# Variants of a minibinder against a DUF4180 domain-containing protein

The target was a DUF4180 domain-containing protein from the Terrabacteria group.

Target sequence: MELKVVEKNKQRIVEVLSSEVVIKTPQDALDLIAEVGGYEANGVILQEHHFTPDFFELRSGVAGEILLKFSNYRVKMAVIGQFEKYKSNSLRAFIRESNRGREVFFVPDRETAISKIAG

Starting binder sequence: SEQEELKKEARYLIKEANKLMRIYDDIRENGGSREELIKLGKEMKKVKDRLKDVIDAINNHPEFDDIILGERLKMLYMIVKGELEDVEFELSQ

Folding the sequences together gives this model.
Amino acid sequence: MELKVVEKNKQRIVEVLSSEVVIKTPQDALDLIAEVGGYEANGVILQEHHFTPDFFELRSGVAGEILLKFSNYRVKMAVIGQFEKYKSNSLRAFIRESNRGREVFFVPDRETAISKIAG
Amino acid sequence: SEQEELKKEARYLIKEANKLMRIYDDIRENGGSREELIKLGKEMKKVKDRLKDVIDAINNHPEFDDIILGERLKMLYMIVKGELEDVEFELSQ
Repeated sequence: MELKVVEKNKQRIVEVLSSEVVIKTPQDALDLIAEVGGYEANGVILQEHHFTPDFFELRSGVAGEILLKFSNYRVKMAVIGQFEKYKSNSLRAFIRESNRGREVFFVPDRETAISKIAG
Repeated sequence: SEQEELKKEARYLIKEANKLMRIYDDIRENGGSREELIKLGKEMKKVKDRLKDVIDAINNHPEFDDIILGERLKMLYMIVKGELEDVEFELSQ
């Protein structure tokens, strides 16, 4: 897994640079959270392709289980992607509500991801 | 027990939320009357408010042991709240 540390506003953020899927299960999320903690970071930046497609099928339950781990460990997450392509009413509503919060963000680019996490 | 009553209510609300989300999907895909949309909005508001109440009760119950169920409620609350906003916007047109 390729990682990069970004600093903004006295906050450390881990950016995942891998080209393959890195989060399939809640255990994968815990493993990444441990890496993030090792860098004394409180946030992580991922890309849409780092997740299996089931993550974006909300009724599968995959997203809820994974996001629970990040919430429990107080690790903020931003996912970079082109989310307008999804037609699901529930996913669109979830993304909109998530972006109004402070824990998980679905954003179009890296600069926005850094800004949302470091806020 | 109080914890088992919370779990029972949580499971009920999960089923109701999923049902309402499917009804909204059907209305968006196949069309629906204004009357159907009004009814959906009323039911979504009820489920949203009850989800919030159960989530708050769980937060005040540190012995609550089904963490996955609690997180699923929070996610459904966000989804239903957002979908209700869309329904209310359509009704305002």

All structures and outcomes described here were predicted computationally, and none was measured experimentally.

## 1. E71Y

The starting binder served as the first template, meaning the best design so far, on which a variant was built and against which it was judged. E71Y replaced a glutamate in binder helix 3 that rested against target L68. Predicted affinity was far lower. The variant could not be placed reliably on the target, so no contacts were available to explain the loss.

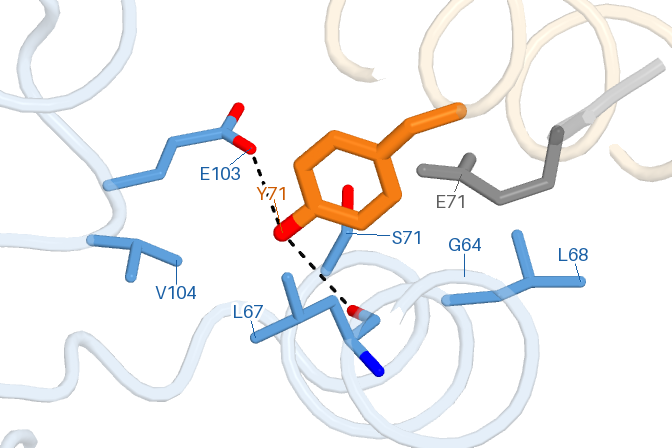
Binder mutation E71Y, with the old side chain in gray, the new one in orange, and target residues including G64, L67 and L68 in blue. Throughout, dashed lines are the polar contacts of just the one model drawn; the text goes by what most predictions agree on, which may be fewer bonds.

## 2. R22D

R22D reversed the charge of a residue in binder helix 1 that only grazed target R59. The modelled interface deteriorated sharply, and no dependable binding geometry emerged. An acid near an arginine might have seemed attractive, and the marginal original contact did not account for the result.

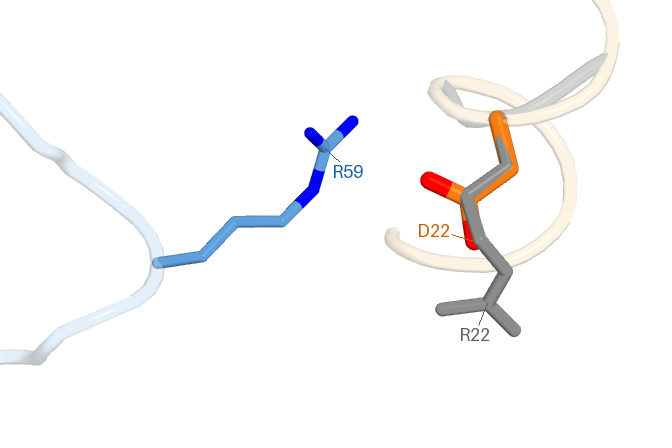
R22D beside target R59, with the variant laid onto the template's pose.

## 3. G82E

G82, in binder helix 3, formed a backbone hydrogen bond to target R96, and G82E gave it an acidic side chain. This variant was expected to be a much weaker binder. Its placement was uncertain, but glycine may have allowed a close approach to the target that left no room for a larger residue.

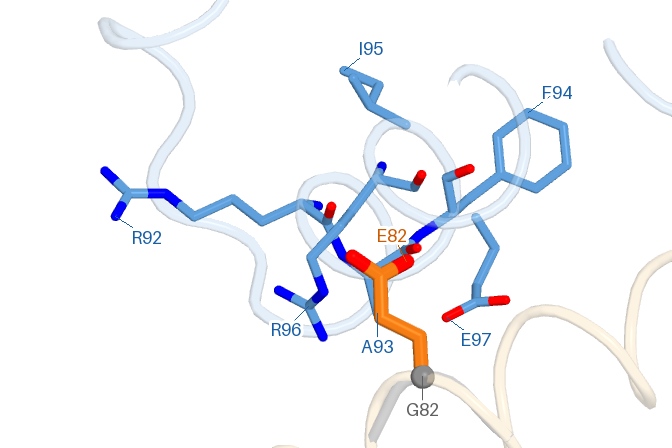
G82E superimposed on the template's pose, near target A93, F94, R96 and E97.

## 4. E71M

E71M exchanged the binder glutamate lying against target L68 for a flexible, nonpolar methionine. Predicted affinity was much lower, and the complex could not be modelled with confidence. Added hydrophobicity beside the leucine was apparently not sufficient in this template.

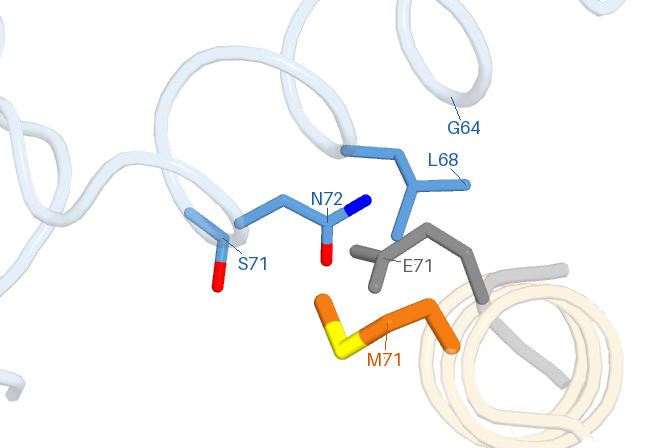
E71M with target G64, L68, S71 and N72.

## 5. R28L

In binder helix 1, R28L substituted leucine for an arginine that was hydrogen-bonded to target N89. A large deterioration of the modelled interface followed, leaving the binder's position unresolved. Leucine's side chain cannot form that bond, which may have mattered in the starting design.

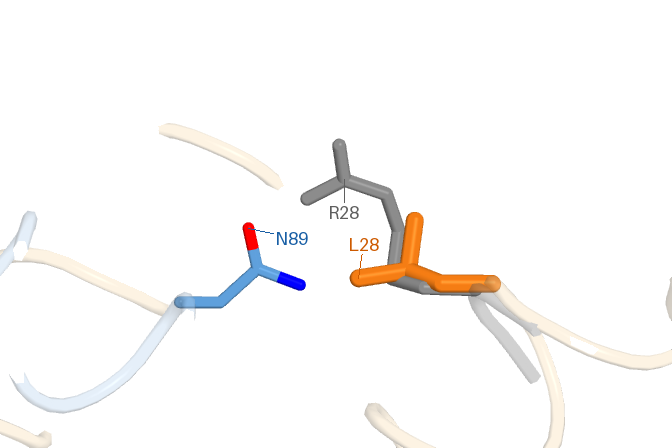
R28L next to target N89.

## 6. E83L

E83, in binder helix 3, made hydrogen bonds to the backbone and side chain of target S90. With E83L, predicted affinity was far higher. The leucine settled against target N89 and A93, while the bonds to S90 disappeared, as did the one between binder R28 and target N89. Nonpolar packing probably suited this spot better than a carboxylate, which is costly to remove from water. E83L was carried forward as the new template.

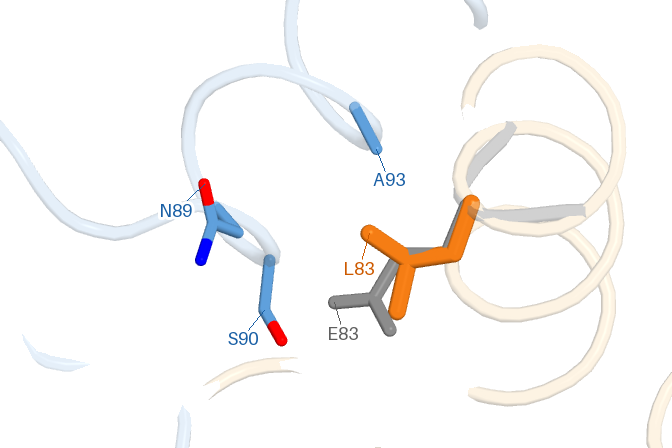
E83L among target N89, S90 and A93.

## 7. D25Y

D25Y removed an aspartate in binder helix 1 that formed a salt bridge with target R59 and a hydrogen bond with target N89. The result was expected to be a far weaker binder than the E83L template. No trustworthy arrangement of the complex was obtained. Loss of the polar contacts, the bulk of the ring, or both could have been responsible.

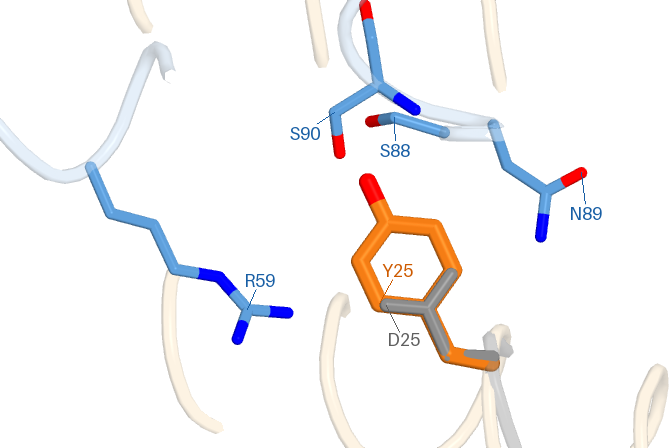
D25Y overlaid on the template's pose, with target R59, S88, N89 and S90.

## 8. K81Y

K81, in binder helix 3, lay along target E97 and formed a salt bridge with it, although it also sat near the like charge of target R100. K81Y made the predicted affinity much lower. The tyrosine contacted target A93 and E97 but offered no positive charge, suggesting that the salt bridge was worth more than the added packing and the relief of repulsion.

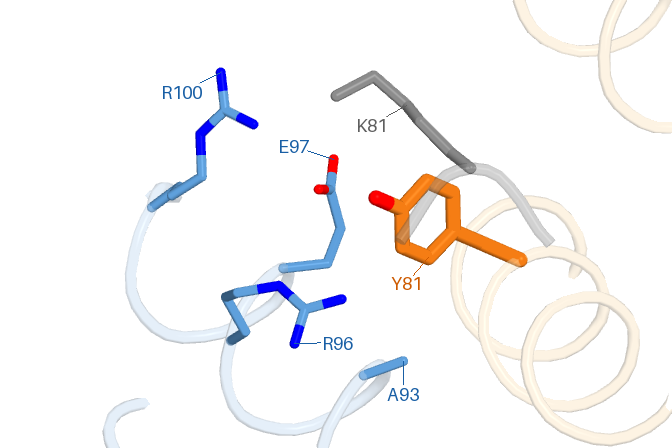
K81Y with target A93, R96, E97 and R100.

## 9. D86E

D86E added one methylene group to an acid in binder helix 3 that was salt-bridged to target R96. The modelled interface deteriorated. The glutamate kept that bridge, leaned against R96 and also paired with target R92. Elsewhere, however, binder R28 came close to the like-charged R92, and binder M75 lost contact with target A63. The longer side chain may have shifted the binder at a cost greater than the benefit of the extra bridge.

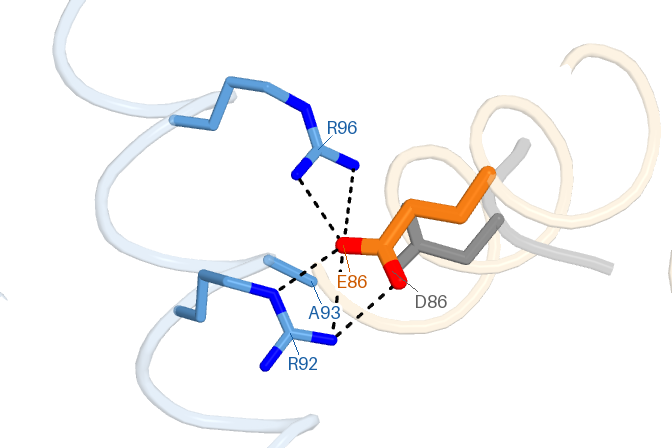
D86E alongside target R92, A93 and R96.

## 10. Y24S

The ring of Y24, in binder helix 1, lay against target N89, and Y24S replaced it with a small polar side chain. Predicted affinity was far lower for this variant. The serine made backbone and side-chain hydrogen bonds to N89, and binder M21 gained contacts with target R59 and S90. Meanwhile, binder D25 lost its bond to N89, binder M75 parted from target G64, and binder R22 approached the like charge of R59. The ring probably helped to seat the binder in a way that the new bonds could not.

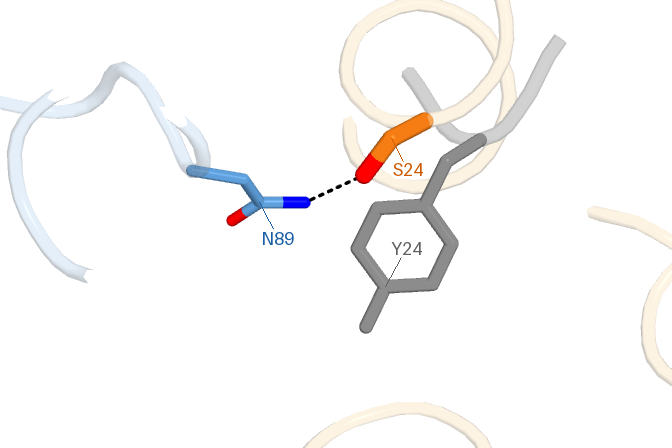
Y24S beside target N89.

## 11. E71S

In the E83L template, binder E71 touched both G64 and L68 of the target. E71S left predicted affinity essentially unchanged, and the mutation was not kept. The serine reached only L68, which suggested that the glutamate's charge and length brought little net benefit.

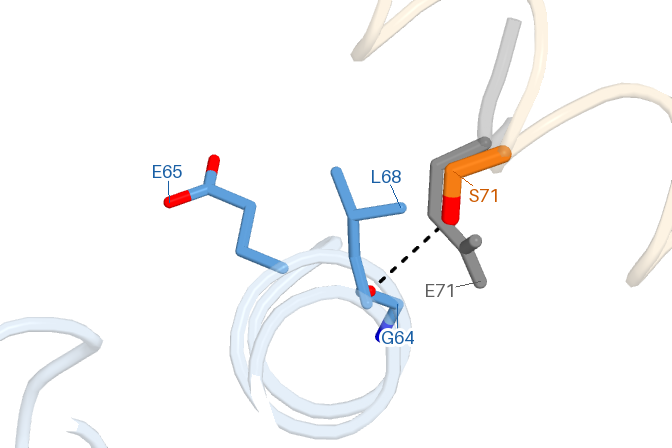
E71S with target G64, E65 and L68.

## 12. G82K

G82K placed a long, basic side chain on the binder glycine whose backbone bonded to target R96. The modelled interface deteriorated severely, with no well-defined bound orientation. Since both charges had now fared badly here, crowding was a likelier cause than electrostatics alone.

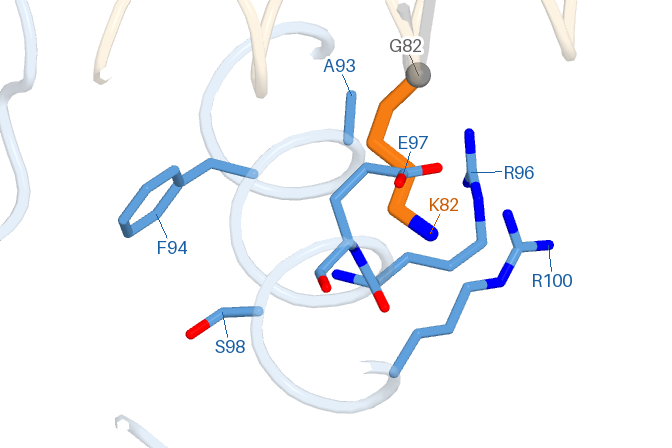
G82K laid onto the template's pose, near target A93, R96, E97 and R100.

## 13. G82N

G82N introduced a shorter, neutral amide at the same backbone contact with target R96. This variant too was expected to be a much weaker binder, and its docking was uncertain. Together, the substitutions pointed to a lack of space at binder position 82.

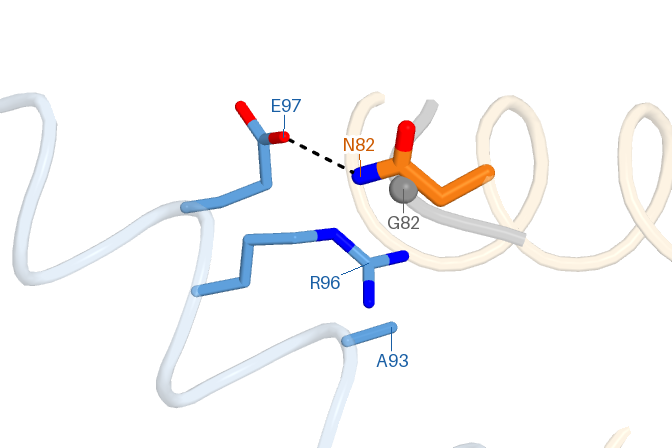
G82N with target A93, R96 and E97.

## 14. E71Y

E71Y was made again, now on the E83L template, where the binder glutamate contacted target G64 and L68. The modelled interface improved greatly. The tyrosine retained both contacts and extended to target L67, although binder M75 no longer touched target A63. The broad ring plausibly covered the nonpolar patch formed by the glycine and the leucines.

The opposite outcome in variant 1 showed that this predicted benefit depended on E83L, perhaps because the leucine seated helix 3 well enough for the ring to engage. E71Y/E83L became the template.

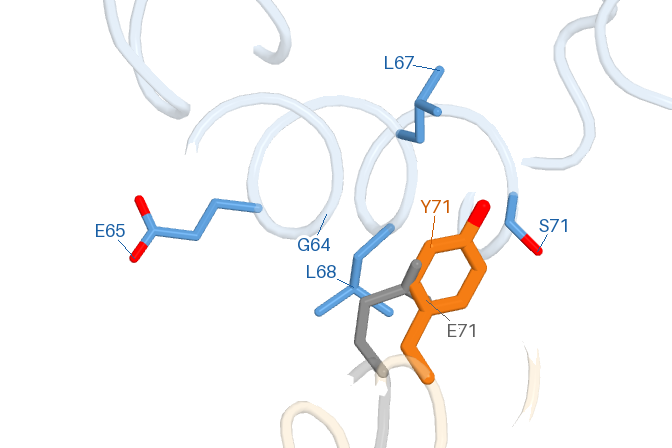
E71Y among target G64, E65, L67, L68 and S71.

## 15. R28Q

R28Q neutralised a binder arginine that by now only brushed target N89. Predicted affinity stayed about the same, and the template was retained. The glutamine was equally peripheral, suggesting that the charge was dispensable here. The contrast with R28L could have reflected either the different template or a preference for a polar residue.

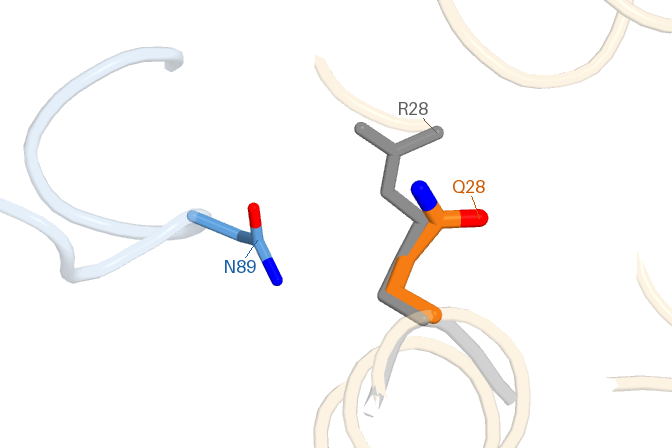
R28Q near target N89.

## 16. Y71I

Y71I put a branched aliphatic side chain in place of the binder ring that covered target G64, L67 and L68. Predicted affinity was far lower, and no reliable bound structure was found. Isoleucine probably lacked the reach and flat surface of tyrosine, again suggesting that hydrophobicity alone was not enough.

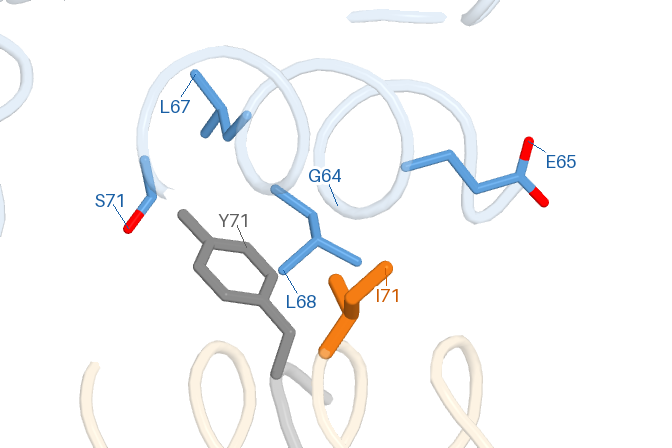
Y71I with target G64, E65, L67, L68 and S71.

## The final design and the target's preferences

The best design overall was E71Y/E83L, which had a confidently modelled interface and a far higher predicted affinity than the starting binder.

Final binder sequence: SEQEELKKEARYLIKEANKLMRIYDDIRENGGSREELIKLGKEMKKVKDRLKDVIDAINNHPEFDDIILGYRLKMLYMIVKGLLEDVEFELSQ

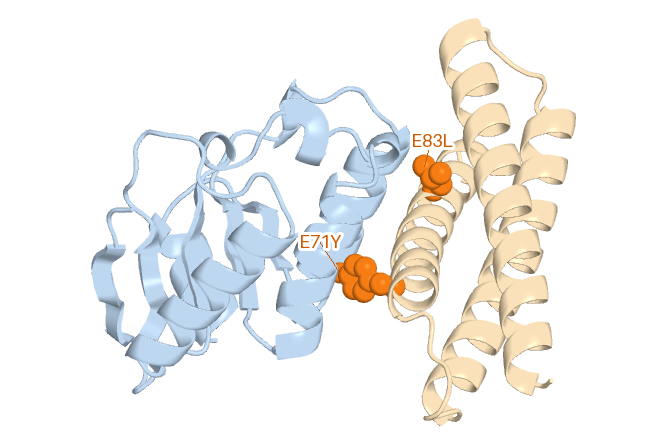
The whole final complex, with the target in pale blue, the binder in pale orange, and the side chains introduced by E71Y/E83L as orange spheres.

Binder helix 3 carried most of the modelled interface. Its M75, M78 and I79 gathered around target F94, and its I67 met target L68, although none of these positions was varied. The predictions favored flanking this nonpolar core with leucine at binder position 83, against target N89 and A93, and with tyrosine at binder position 71, over target G64, L67 and L68. The tyrosine helped only when the leucine was present.

Elsewhere on the binder, the predictions favored keeping glycine at 82, lysine at 81 opposite target E97, and the shorter acid, aspartate, at 86 opposite target R96. In helix 1 they favored the aromatic Y24 and the acidic D25 beside target N89, along with R22 and a polar residue at 28. They disfavored adding bulk at 82, exchanging salt-bridging residues for aromatic rings, and giving up ring packing for additional hydrogen bonds.